Scientist: The chemical problem is to cover a surface that mixes prolines and hydrophobic side chains with charges and exposed backbone, whose polar groups need new partners when water is displaced. The target is a tail assembly chaperone from an uncultured Caudovirales phage.

Its sequence is: MLYVKAIDGAIIAYPYSPTDLIRENPSTSFPVGGISTADLAAWNVLPVHFSAPPSIDSLTQKIVESQPLYDGLSWVQQWAVEALSQEEIDANTAQQASSVRAERDRLLTATDWIAIKAMETGALAEYSAVIEYRQALRDIPSQAGFPQDILWPSMGA

The starting design, a 63-residue minibinder, is: QYYYYYDYLYYKYKKLYLRLWQQHGGKGSPKQWEKFMEILEEFFENPLVGEEKFEEKIRKIFQ

Here is the predicted structure of the unmutated complex.
Amino acid sequence: MLYVKAIDGAIIAYPYSPTDLIRENPSTSFPVGGISTADLAAWNVLPVHFSAPPSIDSLTQKIVESQPLYDGLSWVQQWAVEALSQEEIDANTAQQASSVRAERDRLLTATDWIAIKAMETGALAEYSAVIEYRQALRDIPSQAGFPQDILWPSMGA
Amino acid sequence: QYYYYYDYLYYKYKKLYLRLWQQHGGKGSPKQWEKFMEILEEFFENPLVGEEKFEEKIRKIFQ
């Protein structure tokens, strides 16, 4: 459970836990089985209701939690949408490129045996579909949408 | 062995959750966030299972 420590509508600390309350008040005896919501409220430690992060454009935006807001009944989680810095965009792009290359390499490895068989038998025309598939895999980094929007080739196409 | 600093755990695992959420398109889902909070509460109540197991559960929210 998330809590906020708030006095007269002013936030003192968020998030705040019952453990923080115990640590800050070493001379106070608290119930052994846990501190009730009513007892926490007497110490200005109030529950914060969950609220899901809003949808964003993940290529250009990120989400951060802001301070909770009191809605007249309870404290509720709040979120802020922020633009990604160029450094963050570049890091996300690099991470995505690495992930796409790893999957491409897995798919190439999964078909290595077919390519070896085609070379050993000299029957390249009979294996042309898999040869084209593997070339399309190798060409993935050259796609206009790389690394964010990939057209994955399929075997037999 | 025993953890009682909820704020540290919340910040650590919230950061992981938001990173994964962003990598999976950044579409808000009340059910996914609710599941994350449940997993976090489980770990806070039983930290002896180990962070690796709870981190694995968080990653599975997006699978």

Colleague: Every structure and binding outcome here comes from prediction, not measurement. Each design is compared with the incumbent, the best one so far.

Scientist: Is the binder mutation F44Y tolerated without loss of affinity?

Colleague: Yes, predicted affinity is about unchanged, and the incumbent stays. F44, in the binder's second helix, only grazes the target's T19. Tyrosine keeps the ring, adds a hydroxyl and rests more fully against T19, without evident benefit.

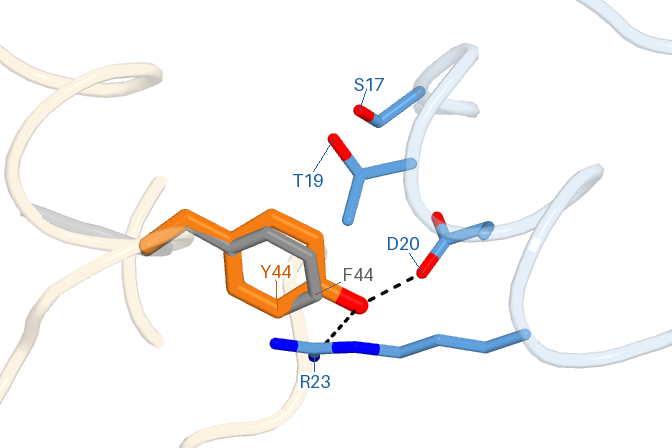
F44Y near target S17, T19, D20 and R23, with the old side chain gray, the new one orange and target residues blue. These views use one predicted model apiece and draw its polar contacts as dashes; the discussion ignores those that don't recur across predictions.

Scientist: Would E41I count as an affinity-maturing mutation?

Colleague: No, it erodes predicted affinity. E41, also in the second helix, hydrogen-bonds to the backbone of the target's M1. An isoleucine side chain cannot do that, which may explain the loss, though this design has no reliable pose to inspect.

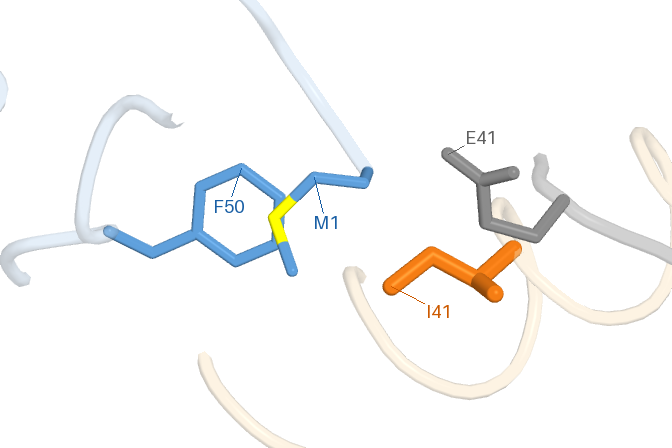
E41I with target M1 and F50.

Scientist: Is Q23N predicted to improve on the incumbent?

Colleague: No, they are roughly equal. Neither amide keeps a steady hold on the target from this position in the first helix. The binder shifts, and its Y6 trades packing against target M1 for P15, Y16 and S17, with no net gain.

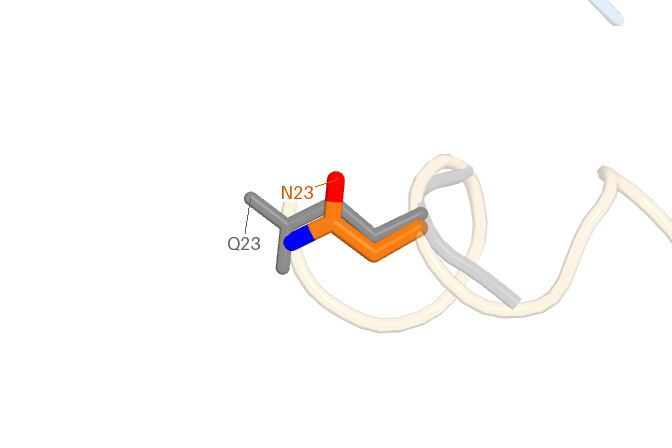
Q23N, with no target residue close enough to draw.

Scientist: Is binding enhanced by Y10M together with G28R?

Colleague: No, predicted binding is greatly diminished. The binder's Y10, in the first helix, lies against target L2 and E65 and hydrogen-bonds to E65 and Q77. Its loop residue G28 makes a backbone hydrogen bond to target S55. Methionine lacks the ring and hydroxyl, while arginine could crowd the loop. The new pose is uncertain, and neither mutation can be blamed alone.

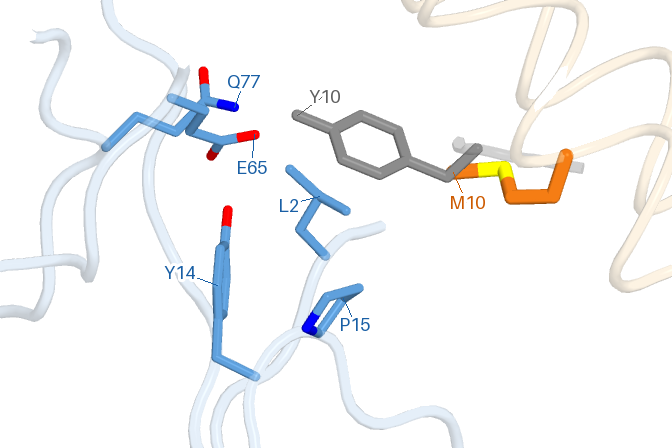
Y10M laid onto the earlier pose, with target L2, Y14, P15, E65 and Q77.

Scientist: Are D7K and E41W tolerated together?

Colleague: No, affinity is predicted to drop. In the first helix, D7 touches target P15 but sits near the like charge of target D20. Lysine keeps that packing and forms a salt bridge with D20. Meanwhile, tryptophan at 41 replaces the hydrogen bond to target M1 with packing. Losing that bond would fit the E41I result, but the lysine's own effect is not isolated.

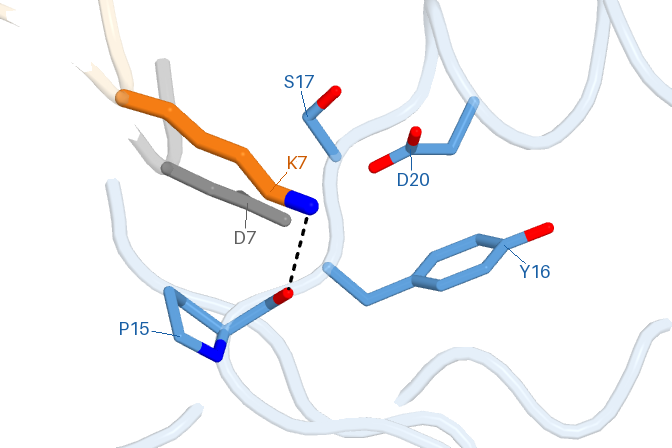
D7K with target P15, Y16, S17 and D20.

Scientist: Would Y6R mature affinity?

Colleague: No, it erodes modelled affinity. Y6, early in the first helix, nestles against target M1 and L2 and hydrogen-bonds to the M1 backbone. Arginine instead hydrogen-bonds to target S17 and pairs with D20. The pose moves, and the binder's Y10 loses its bond to target Q77 and its packing against E65. The new polar contacts apparently fail to repay what is given up.

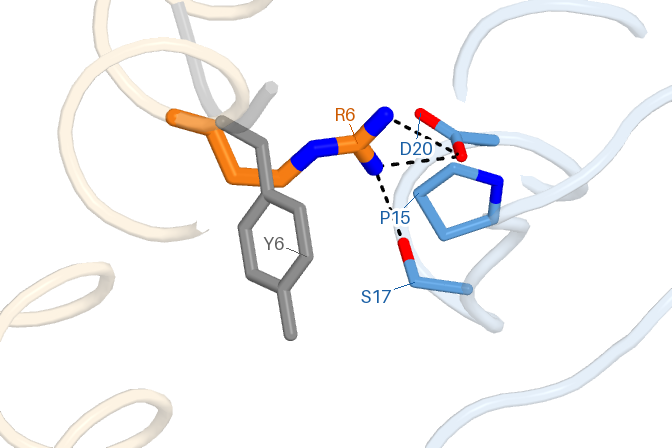
Y6R with target P15, S17 and D20.

Scientist: Is Y4D with Q23S predicted to be an improvement?

Colleague: No, it is roughly level with the incumbent. Neither the loop position 4 nor the helical position 23 engages the target consistently, before or after. The pose shifts, bringing the binder's Y6 and Y10 onto target P15, while Y10 loses its bond to target Q77.

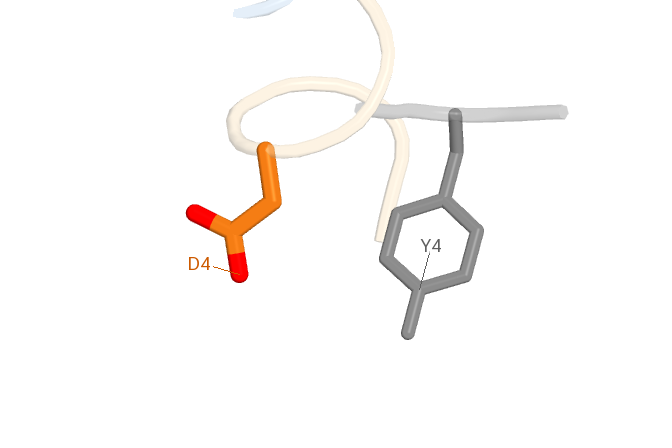
Y4D, with no target residue near enough to show.

Scientist: Does D7W enhance binding?

Colleague: No, computed binding is diminished. Tryptophan touches target P15 as aspartate does, and removes the like charge near target D20. The binder's Y6 loses its packing against target M1, but that also happens in designs that hold level, so the contacts do not clearly explain the decline.

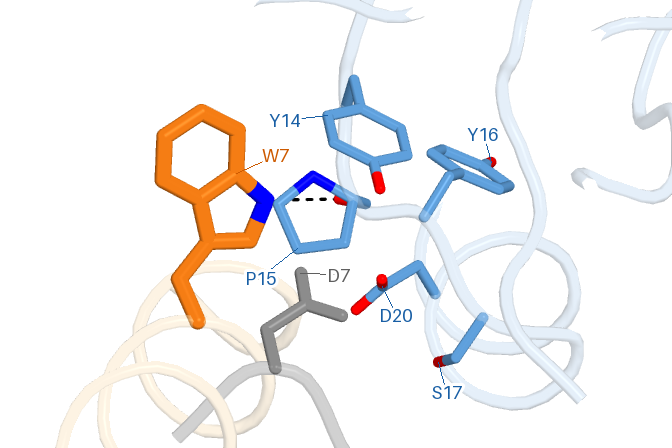
D7W with target Y14, P15, Y16, S17 and D20.

Scientist: Is Q22N tolerated without loss of affinity?

Colleague: Yes, expected affinity is about the same, so the starting design remains the incumbent. Q22, late in the first helix, hydrogen-bonds to the backbone of target S58 and Q61 and leans on S58 and K62. In a shifted pose, the shorter asparagine touches target I56 and bonds to its backbone, apparently an even exchange.

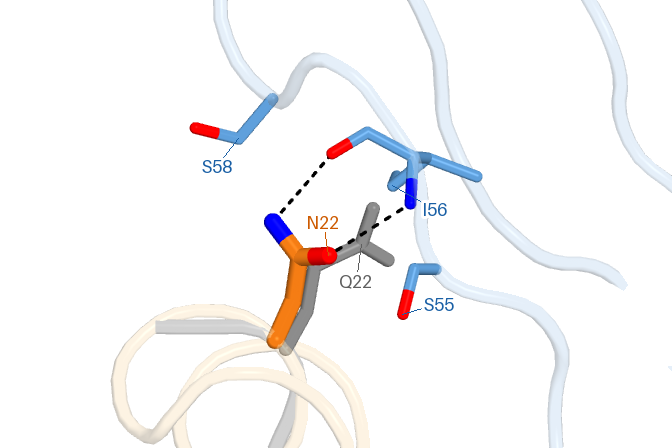
Q22N with target S55, I56 and S58.

Scientist: Would G28S be considered affinity-maturing?

Colleague: Yes, it is predicted to mature affinity, and this design becomes the incumbent. Serine keeps the glycine's backbone hydrogen bond to target S55, adds one to the backbone of P53 and fits against P54. Proline has no backbone NH to donate, but its carbonyl can accept a hydrogen bond, so a small hydroxyl side chain plausibly suits this stretch.

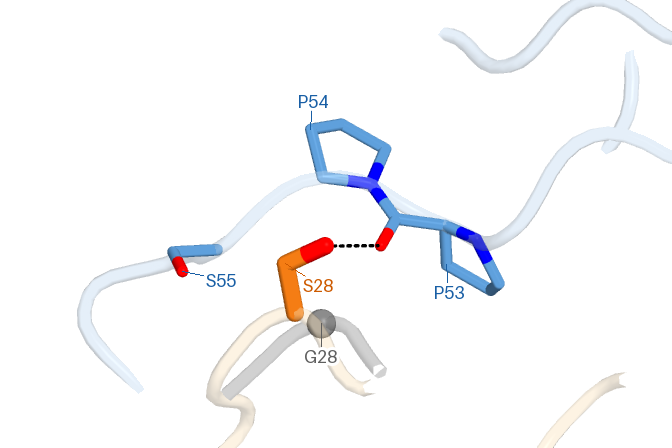
G28S with target P53, P54 and S55.

Scientist: Is Y6V predicted to improve on that incumbent?

Colleague: No, it is a large step backward. Here Y6 bonds to the backbone of target M1 and lies against L2, P15 and S17. Valine makes no lasting contact, the binder shifts, and its Y10 loses the hydrogen bonds to target E65 and Q77. Together with Y6R, this suggests that the tyrosine helps seat the first helix in a way that neither a short branched group nor a long charged one reproduces.

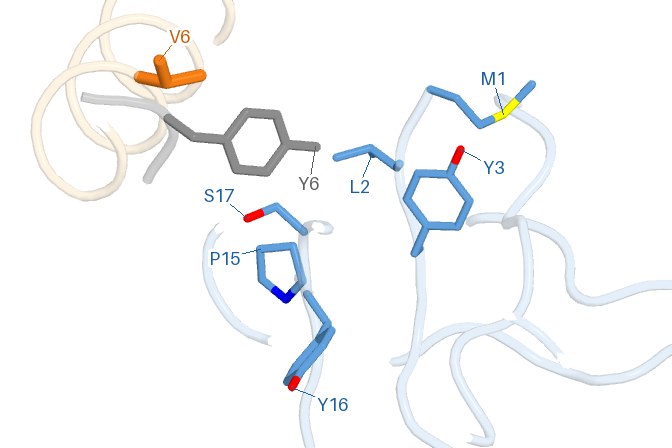
Y6V with target M1, L2, Y3, P15, Y16 and S17.

Scientist: Is binding enhanced by W21F?

Colleague: Yes, predicted binding is enhanced, and the mutation is carried forward with G28S. From the first helix, W21 covers target P53, P54, I56 and I63. Phenylalanine keeps all but P54, while the binder's K14 gains packing against target W79 and its Q22 against target K62. The smaller ring may let the helix settle better on this hydrophobic patch.

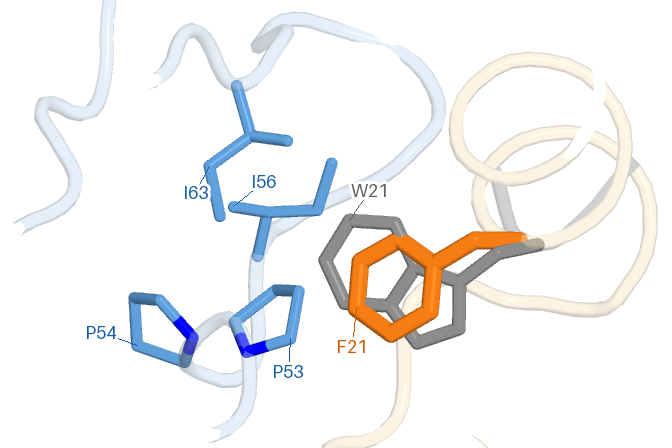
W21F with target P53, P54, I56 and I63.

Scientist: Are Y5R and E34Q tolerated together without loss of affinity?

Colleague: Yes, and predicted affinity even improves, so both join the incumbent. The loop residue Y5 rests against target R23, whereas arginine puts a like charge near it, normally a penalty. Position 34, in the second helix, has no steady target contact either way. Elsewhere, the binder's Y6 gains contact with target S17, its W33 meets target F50, and its D7 is no longer close to target D20. Those changes may help, but the mutated residues' own contacts do not explain the gain, and neither earns the credit alone.

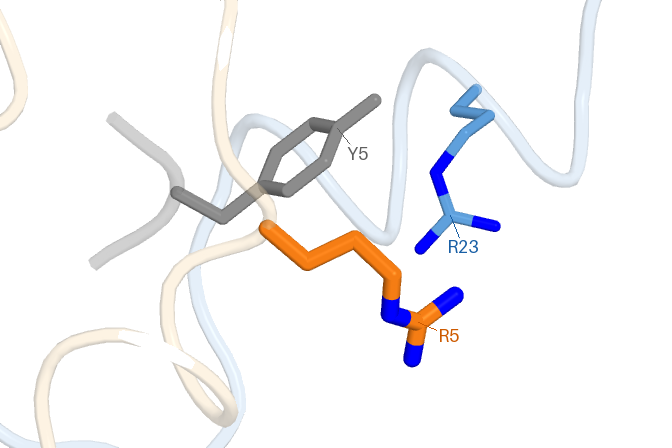
Y5R with target R23.

Scientist: Would Q22A mature affinity?

Colleague: No, modelled affinity stays flat, and glutamine is retained. Alanine gives up the side chain's bonds to the backbone of target S58 and Q61 and its packing against S58 and K62, though its own backbone bonds to S58. As with Q22N, the glutamine's contacts seem dispensable, perhaps because water serves those groups about as well.

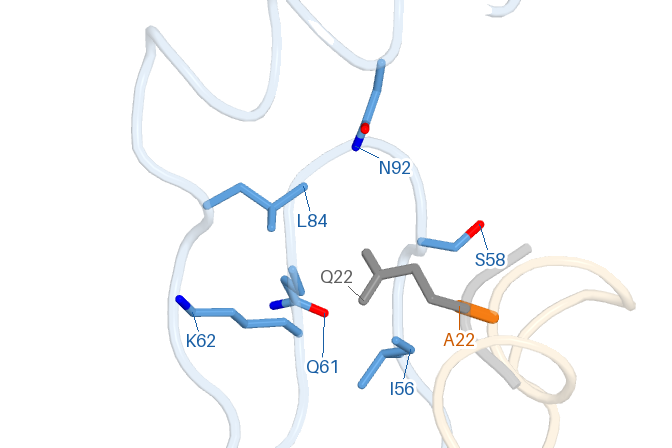
Q22A with target I56, S58, Q61, K62, L84 and N92.

Scientist: Is S28T predicted to be an improvement?

Colleague: No, it is roughly equal, and serine stays. Threonine preserves the hydrogen bonds to target P53 and S55 and the contact with P54, losing only the packing against S55. The shared hydroxyl probably does the useful work, with the extra methyl adding little.

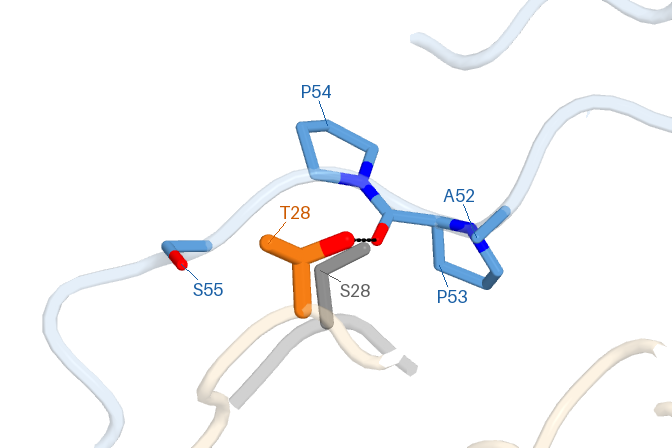
S28T with target A52, P53, P54 and S55.

Scientist: Do Y3D and Y4D together enhance binding?

Colleague: No, predicted binding is diminished. Neither loop position holds a steady target contact, as tyrosine or as aspartate. However, the binder's D7 is again near target D20, and its W33 loses contact with target F50. Extra negative charge may be unwelcome around D20. Y4D appears harmless alongside Q23S, but that is a different background, so Y3D cannot be singled out.

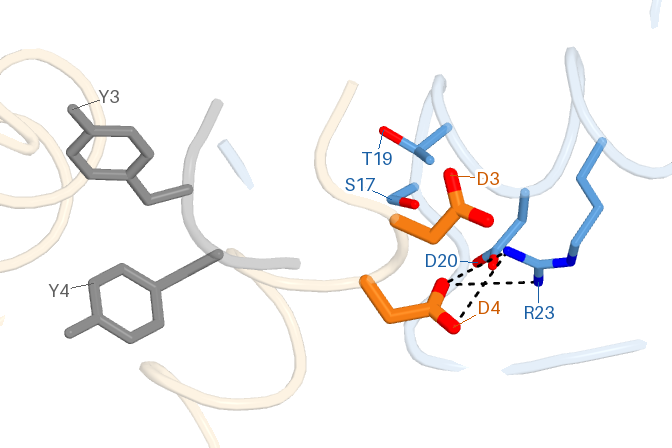
Y3D and Y4D with target S17, T19, D20 and R23.

Scientist: Which design is best overall?

Colleague: The one carrying G28S, W21F, Y5R and E34Q. It is predicted to bind far better than the starting design, with a confidently modelled interface.

Its sequence is: QYYYRYDYLYYKYKKLYLRLFQQHGGKSSPKQWQKFMEILEEFFENPLVGEEKFEEKIRKIFQ

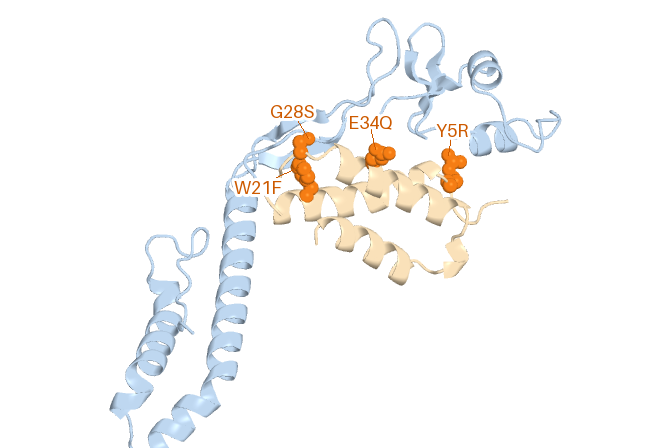
The final complex, with the target pale blue, the binder pale orange and side chains that differ from the start as orange spheres.

Scientist: What does this target want from a binder?

Colleague: The predictions favor aromatic packing bordered by hydrogen bonds to the target's backbone. That means tyrosine at binder position 6 against target P15 and S17, and phenylalanine over tryptophan at 21 against target P53, I56 and I63. They also favor serine or threonine at 28 for the target's P53 backbone, and glutamate at 41 for its M1 backbone. The binder's R5 and Q34 are supported only as a pair.

The modelled interface also rests on the binder's Y10 and K14 around target E65, and on its L18, W33 and M37 across the hydrophobic surface formed by target L2, F50, P53 and W79, although none of these is mutated alone. Binder positions 22, 23 and 44 accept the replacements tried.

The predictions argue against valine or arginine at 6, tryptophan at 7, a hydrophobic replacement at 41, Y10M combined with G28R, and paired aspartates at 3 and 4. A new salt bridge to target D20 is not enough to improve either design that forms one, so they favor adding contacts while preserving the fit already there.